# Fitting a minibinder to a bacterial HocA family protein

The surface this binder covers is made mostly of two loops and the strands beside them. One loop mixes hydrophobic and charged side chains, while the other, rich in glycine, serine and threonine, offers backbone and hydroxyl groups for hydrogen bonds. They belong to our target, a bacterial Immunity 26/phosphotriesterase HocA family protein.

Target sequence: MKRLYSEGSVFCLPLRHVGYARGVVARVTPRGIADFGYFFGPRLPSPEAVKLDDQRPDNAILRLKFGDLGLINGEWTLHGKVPNWNRSEWPMPDFVIRDPLGFRKPLLVRYSDTDPMKIVARYPIDDDHGMPDGSTSGYGAVEIKMTKLLRSMSPPSANKS

Starting binder, 63 residues long: MEKEVEEKLKKLMREAYKALEKGDTKKFKKKLDEMEEIERKNAKDFNNKYFNWVMHLYDDFLK

The predicted pose of the binder on its target:
């Protein structure tokens, strides 16, 4: 089946309570199960508010590998492509992988820029230095993560007690 | 993620660690496969952090 998205695709995802967020597909895998993307605030009132030319890589609030089912099933809407898409402006970073039980040091993992499933370096590190998490999230997990991130960026009232 | 599913993944991960300590590669791989299947069945709302971590350990990446 031919995918409807590619590198540079701009998409919109619903948040869990109210509003929407947007993202950019920066890398795709040949098998189409998982992609790598940049995700942005602020919260949008509707998918129609998405603009194709206001996503800048250094403004992303989340960069992660994610499952593409939401793009395939249409729950995440496609809105076009970044104008003049240039993949070198949208790098794939090094990632950190953490022991979910907390016993071992985290690992730095570096992937090939031409194959986001191909590991070119991996070694233990003492501090993650703010690198993005290298595990893959289902699209619902991404919605939850983005909901939490955007809620903390625009809290309503009663943020103090 | 359901708390019960997450606890099952943690239990499998501890069992995988124990198998690795004993050098029981057959049991280790069995636990890894079980973790993968659970995460695949729950892929929409879940992150593959448990399977992914154990895969990196198995791949002997610390050498």
């Amino acid at each position: 089946m031919k995918r409807l998205y590619s590198e540079g695709s701009v998409f919109c995802l619903p948040l869990r309570h109210v509003g929407y967020a947007r993202g950019v597909v920066a890398r795709v895998t040949p098998r189409g199960i998982a992609d790598f993307g940049y995700f942005f605030g602020p919260r949008l009132p509707s998918p129609e508010a998405v603009k194709l030319d206001d996503q800048r890589p250094d403004n992303a609030i989340l960069r992660l590998k994610f499952g593409d089912l939401g793009l395939i099933n249409g729950e995440w809407t496609l809105h076009g492509k970044v104008p003049n898409w240039n993949r070198s402006e949208w790098p794939m970073p090094d990632f950190v992988i953490r022991d979910p039980l907390g016993f071992r040091k985290p690992l730095l993992v570096r992937y090939s820029d031409t194959d986001p499933m191909k590991i070119v370096a991996r070694y233990p590190i003492d501090d993650d230095h703010g690198m993005p998490d290298g595990s893959t999230s289902g699209y619902g997990a991404v919605e939850i993560k983005m909901t939490k991130l955007l809620r903390s960026m625009s809290p309503p009232s009663a943020n103090k007690s | 993620m359901e708390k019960e599913v997450e606890e099952k993944l943690k239990k499998l991960m501890r069992e995988a660690y124990k198998a690795l300590e004993k050098g029981d590669t057959k049991k280790f791989k069995k636990k890894l496969d079980e973790m993968e299947e659970i995460e695949r069945k729950n892929a929409k709302d879940f992150n593959n952090k448990y399977f992914n971590w154990v895969m990196h350990l198995y791949d002997d990446f610390l050498k």

At the start, the binder's first helix lies against the target loop around Pro100. Its third helix meets that same loop and the target's strand residues Ile97, Leu107, Val109 and Arg122. A binder loop, Lys44 to Asn48, follows the target from Ser135 to Ala141.

Each trial makes one edit to the running best binder and is compared with it. All structures and outcomes here are computed, not measured.

## 1. What happens when Tyr50 becomes Arg?

Tyr50 to Arg ranks far worse than the starting design. The tyrosine, on the third helix, rests against the target's Pro100, whereas with arginine the binder cannot be placed reliably. Aromatic rings pair well with proline, and a flexible, charged chain is probably a poor substitute.

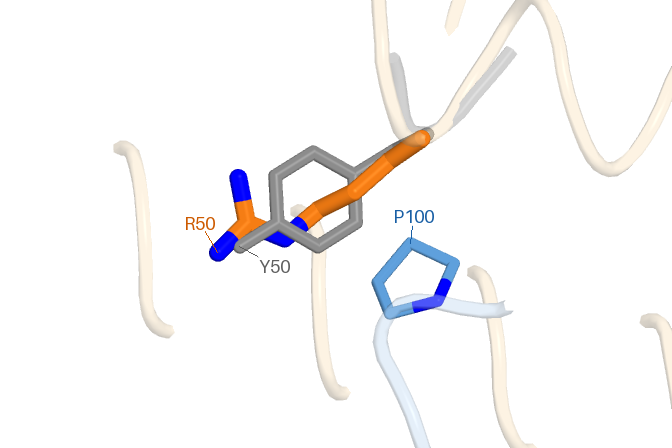
Tyr50 to Arg near the target's Pro100, with the old side chain in gray, the new one in orange and the target in blue. Throughout, dashed lines are the polar contacts of just the one model drawn; the text follows the consensus of the predictions, so the two can differ.

## 2. How does His fare in place of Asn48?

Asn48 to His is predicted to impair binding. This loop asparagine nestles against the target's Thr136 and hydrogen bonds to its backbone through both main chain and side chain. With histidine the modelled arrangement is uncertain, perhaps because a ring cannot reproduce the amide's close fit.

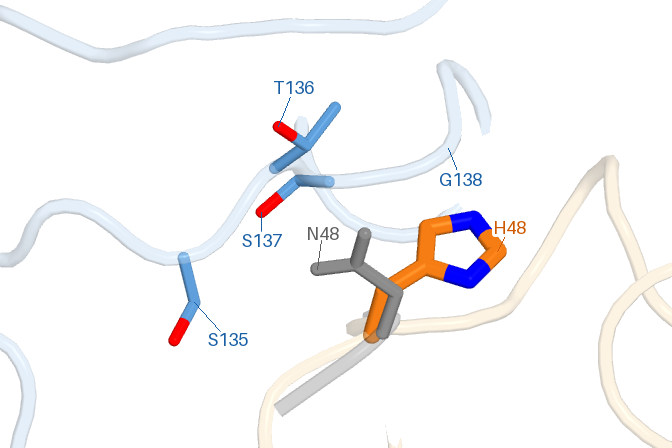
Asn48 to His beside the target's Ser135, Thr136, Ser137 and Gly138.

## 3. What does lengthening Asp60 to Glu do?

Asp60 to Glu ranks better and is carried forward. The aspartate, on the third helix, has no consistent partner, while glutamate just reaches the target's Arg122. Bringing a negative charge closer to that arginine may explain the gain. Nearby, the binder's His56 trades contact with the target's Val109 for Leu107.

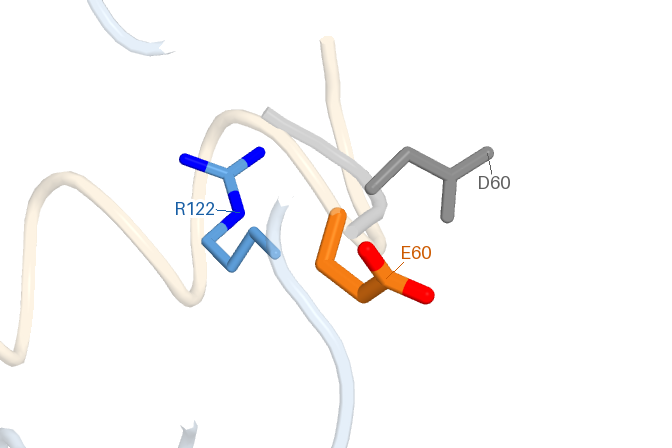
Asp60 to Glu with the target's Arg122.

## 4. What if Asn52 is trimmed to Ala?

Asn52 to Ala underperforms the running best by a wide margin in silico. From the third helix, asparagine only grazes the target's Ile97, Gly134 and Ser135, and alanine loses even that. Such light contacts hardly explain so large a drop, though the amide might help organize the local structure.

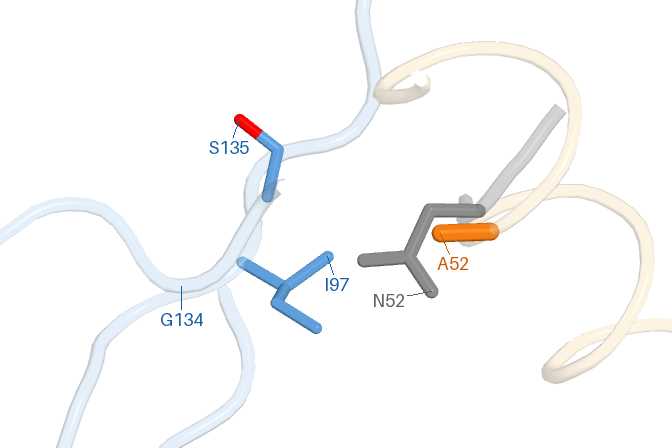
Asn52 to Ala near the target's Ile97, Gly134 and Ser135.

## 5. How does Tyr compare with Leu20?

Leu20 to Tyr ranks worse. The leucine, on the first helix, just brushes the target's Arg104. Tyrosine makes fuller contact with it, and the binder's His56 regains the target's Val109. These additions leave the decline unexplained, a reminder that more contact need not mean a better design.

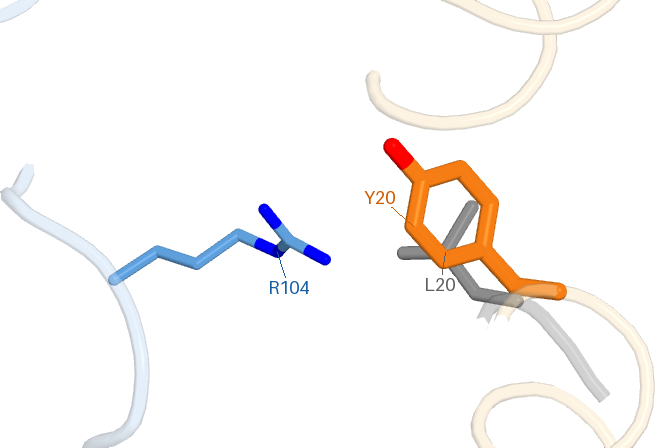
Leu20 to Tyr beside the target's Arg104.

## 6. What comes of changing Met13 to Tyr?

With Met13 to Tyr, the design is predicted to bind more weakly. Methionine reaches from the first helix to the target's Pro100 and Leu101. Tyrosine keeps Leu101, leaves Pro100, touches Phe103 and hydrogen bonds to Asp99. Meanwhile the binder's Tyr17 loses its hold on the target's Asp99 and Leu101, suggesting that the two tyrosines compete for one site.

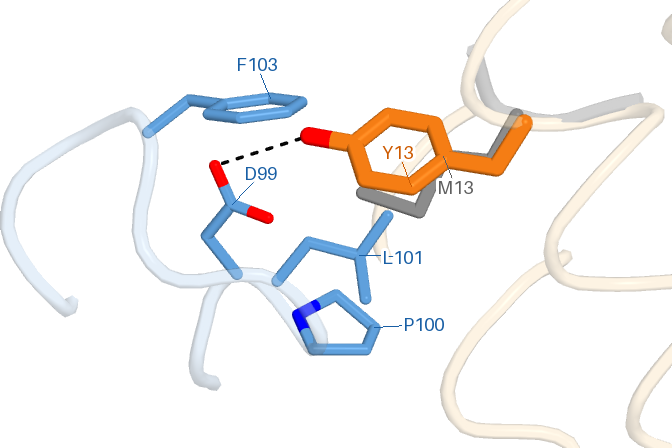
Met13 to Tyr with the target's Asp99, Pro100, Leu101 and Phe103.

## 7. And if Met13 becomes Ser?

Met13 to Ser is predicted to be harmful. Small, polar serine gives up the target's Pro100 and scarcely reaches Leu101. The binder's Lys10 and Lys49 pick up contacts with that pair, but its Tyr17 leaves the target's Asp99 and Leu101 and hydrogen bonds to Arg104. Methionine may both cover a hydrophobic patch and help seat its neighbor.

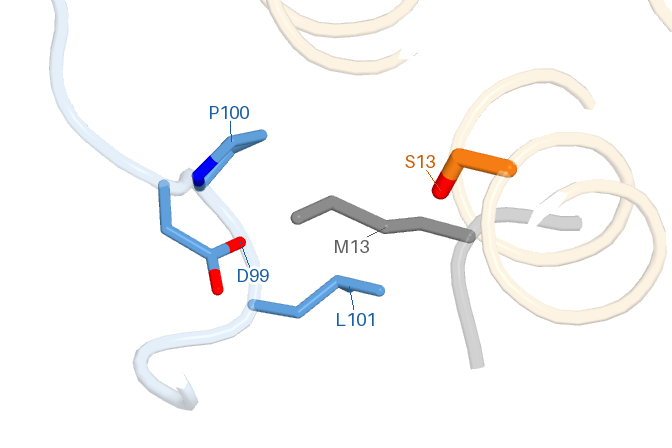
Met13 to Ser near the target's Asp99, Pro100 and Leu101.

## 8. What is the effect of swapping His56 for Val?

His56 to Val underperforms in silico. Histidine, on the third helix, lies against the target's Ile97, Leu107 and Arg122 and hydrogen bonds to the arginine. Valine touches only the target's Ile97 and Ile119. Losing Arg122 altogether, along with Leu107, is a plausible cost.

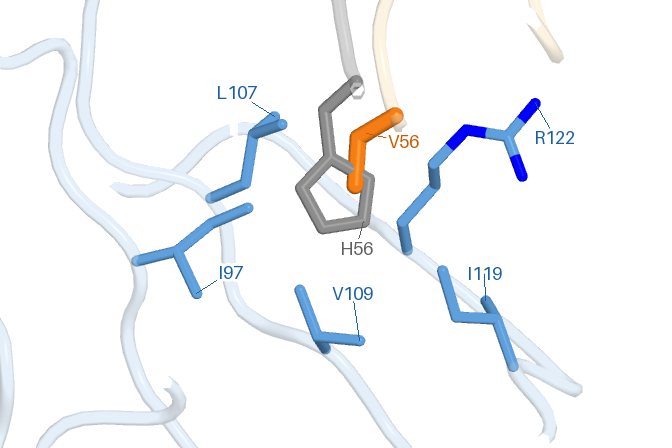
His56 to Val among the target's Ile97, Leu107, Val109, Ile119 and Arg122.

## 9. What happens when Leu62 becomes Phe?

Leu62 to Phe is predicted to improve binding, so the running best now carries both Glu60 and Phe62. Neither side chain at this third-helix position makes lasting contact with the target, so contacts do not explain the gain. The larger ring could act through the binder's own packing.

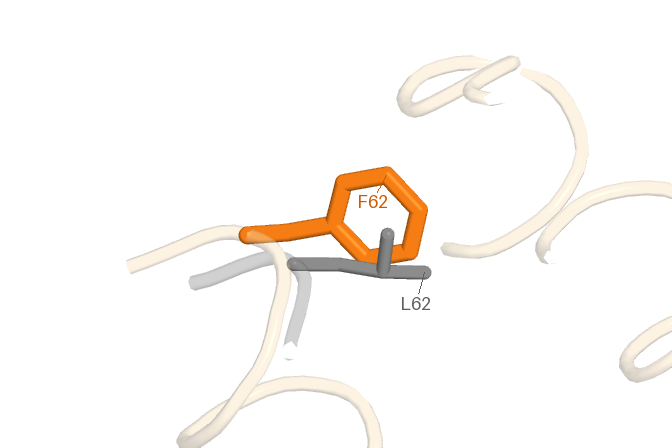
Leu62 to Phe, with no target residue close enough to be drawn.

## 10. How does Met do in place of Trp53?

Trp53 to Met ranks worse than the new running best. Tryptophan, on the third helix, spreads across the target's Ile97, Arg98, Asp99, Pro100, Arg104 and Leu107. Methionine misses Pro100 and Arg104, although the binder's Lys49 and Lys10 now meet the target's Pro100 and Leu101. A slim hydrophobic chain apparently replaces only part of the broad ring.

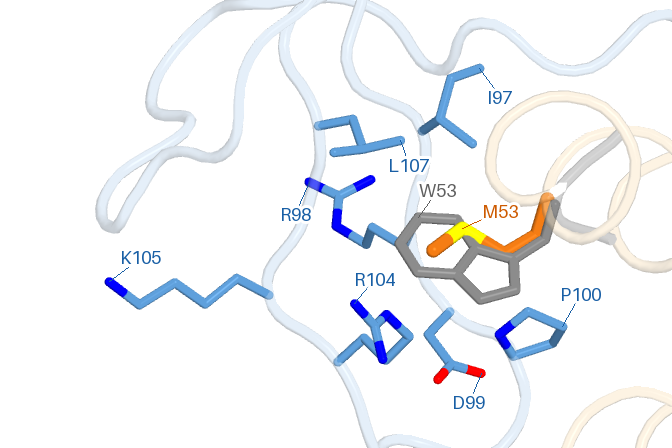
Trp53 to Met with the target's Ile97 through Pro100, Arg104 and Leu107.

## 11. What if Tyr17 is exchanged for His?

Tyr17 to His is predicted to impair binding severely. This first-helix tyrosine hydrogen bonds to the target's Asp99 and sits among Leu101, Phe103 and Arg104. Histidine, probably too short to span the gap, only skims Arg104. The binder's Phe61 also loses that arginine, and its Lys44 ends up near the like-charged Arg16 of the target.

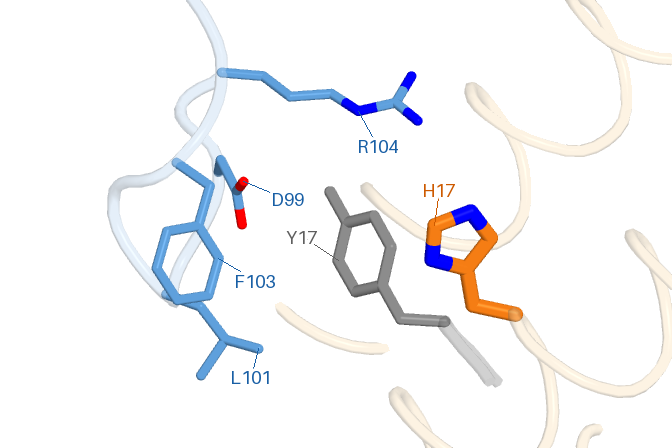
Tyr17 to His beside the target's Asp99, Leu101, Phe103 and Arg104.

## 12. What follows from changing Trp53 to Asn?

Trp53 to Asn ranks far worse. Asparagine hydrogen bonds to the backbone of the target's Arg98 but provides none of tryptophan's packing. A new salt bridge from the binder's Glu60 to the target's Arg104 does not rescue the design. Together with the milder loss for methionine, this suggests that broad nonpolar coverage matters here.

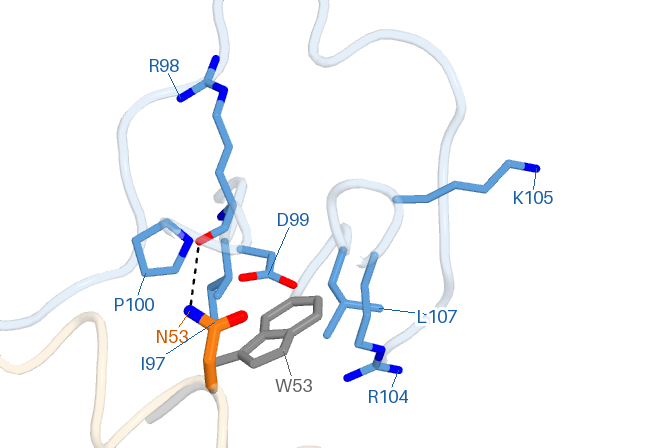
Trp53 to Asn with the target's Ile97 through Pro100, Arg104 and Leu107.

## 13. How does His56 to Val fare with Phe62 present?

This time His56 to Val is predicted to be harmless, ranking about level, and histidine stays. In this background histidine contacts the target's Ile97 and Arg122, hydrogen bonding to the latter. Valine cannot make that bond but, unlike in trial 8, still leans on Arg122. Contact with the arginine may matter more than the bond itself.

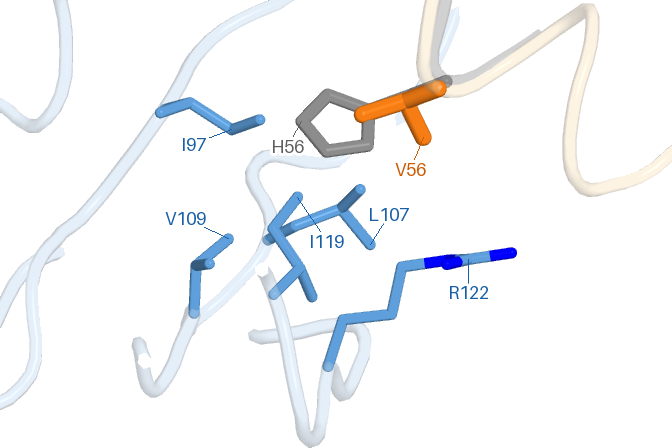
His56 to Val near the target's Ile97, Leu107, Val109, Ile119 and Arg122.

## 14. What does turning Phe46 into Tyr do?

Phe46 to Tyr leaves the ranking essentially unchanged and is not kept. Either residue at this loop position forms a main-chain hydrogen bond with the target's Gly138. That bond does not involve the ring, which likely explains why an added hydroxyl is tolerated.

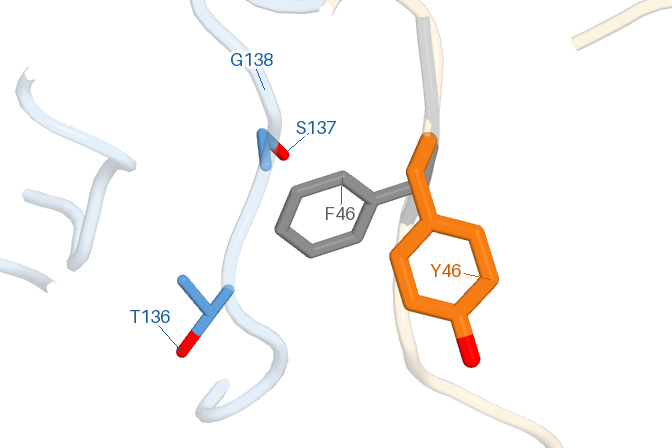
Phe46 to Tyr beside the target's Thr136, Ser137 and Gly138.

## 15. How does Leu compare with Met13?

Met13 to Leu is predicted to bind about as tightly as the running best, which keeps methionine. Leucine covers the target's Pro100 and Leu101 just as methionine does. A nonpolar side chain of similar size seems to be enough for this patch.

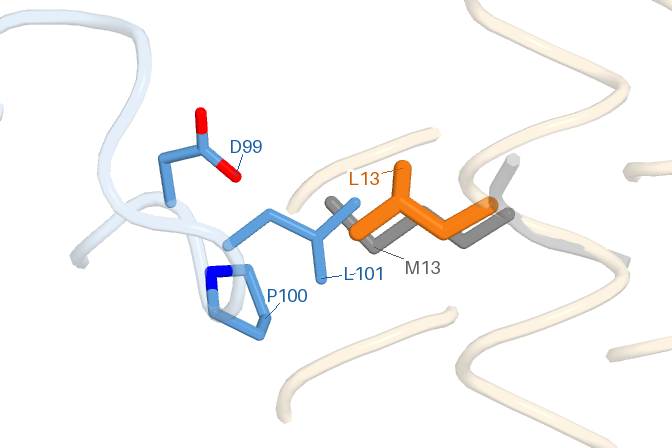
Met13 to Leu with the target's Asp99, Pro100 and Leu101.

## 16. What about Leu20 to Tyr with Phe62 present?

Leu20 to Tyr again underperforms in silico. Here both residues make only glancing contact with the target's Arg104, which gains a salt bridge to the binder's Glu60 and loses contact with its Phe61. The two tyrosine trials share no contact change that explains the decline, so the bulkier ring may simply fit this position less well.

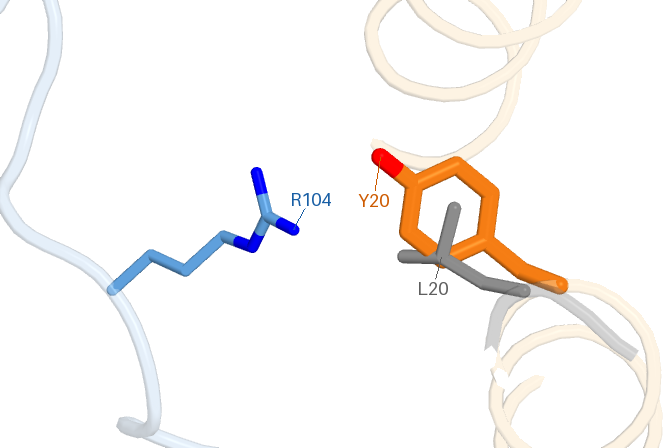
Leu20 to Tyr near the target's Arg104.

## 17. What happens when Met13 becomes Trp?

Met13 to Trp is predicted to be very harmful. Where methionine sits neatly on the target's Pro100 and Leu101, tryptophan yields no trustworthy arrangement to inspect. Given the results for leucine and tyrosine, excess bulk is a reasonable suspect.

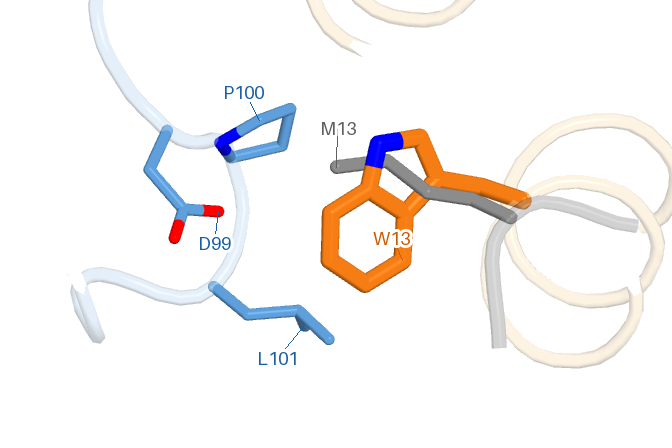
Met13 to Trp beside the target's Asp99, Pro100 and Leu101.

## 18. What if Tyr17 becomes Phe?

With Tyr17 to Phe, the design is predicted to bind far more weakly. Removing the hydroxyl removes the hydrogen bond to the target's Asp99, and the ring no longer settles against Leu101, Phe103 or Arg104 either. The binder's Phe61 also shifts from the target's Arg104 to Leu107. Read alongside the histidine trial, this suggests that a hydroxyl at tyrosine's reach anchors the whole side chain.

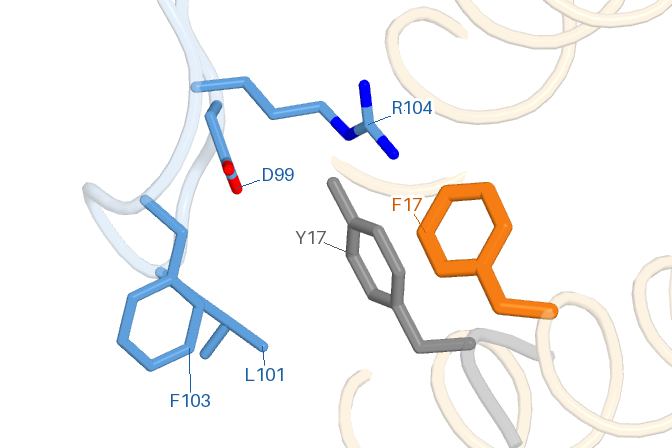
Tyr17 to Phe with the target's Asp99, Leu101, Phe103 and Arg104.

## 19. How does Gln fare in place of Tyr50?

Tyr50 to Gln ranks far worse. Glutamine still meets the target's Pro100, and the binder's Arg14 gains contact with the target's Leu101, so contacts alone do not account for the drop. Since arginine also fares badly, the flat aromatic face may be what this position needs.

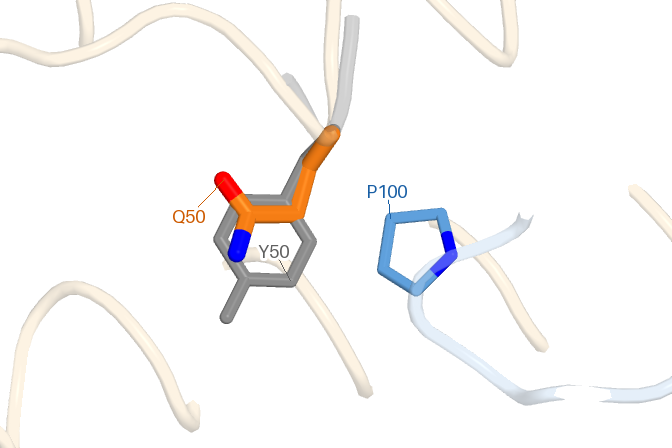
Tyr50 to Gln near the target's Pro100.

## What this target wants from a binder

The best design overall carries Asp60 to Glu and Leu62 to Phe. It ranks far better than the start, and its interface is predicted with confidence.

Final sequence: MEKEVEEKLKKLMREAYKALEKGDTKKFKKKLDEMEEIERKNAKDFNNKYFNWVMHLYDEFFK

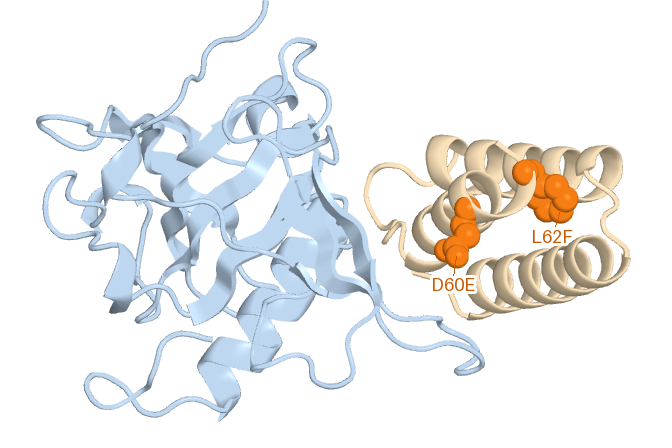
The final complex, with the target in pale blue, the binder in pale orange and the side chains that differ from the start as orange spheres.

The predictions favor a binder that surrounds the target's Pro100 loop with specific aromatic residues: Tyr17, whose hydroxyl reaches the target's Asp99; Tyr50, against the proline; and Trp53, covering both loop and strand. Beside them, binder position 13 does best with a medium-sized hydrophobic residue, methionine or leucine.

Along the target's Ser135 to Gly140, the modelled interface relies largely on backbone hydrogen bonds from the binder's Lys44, Phe46 and Asn48, with Asn47 bonding to the target's serines. Binder position 46 accepts either phenylalanine or tyrosine, while asparagine is preferred over the alternatives tried at 48 and 52. Around the target's Arg122, the favored design offers contact from His56, a salt bridge from Asp59 and a nearby Glu60. Its Leu57 and Phe61 rest on the target's Arg104, and Phe62 is favored without steadily touching the target.

The predictions argue against shrinking the binder's Trp53, removing or repositioning the hydrogen bond donor of Tyr17, or replacing Tyr50 with a flexible polar chain. They also disfavor serine or a large ring at position 13 and tyrosine at position 20. In this design, they favor keeping the aromatic center intact and making gains at the margins.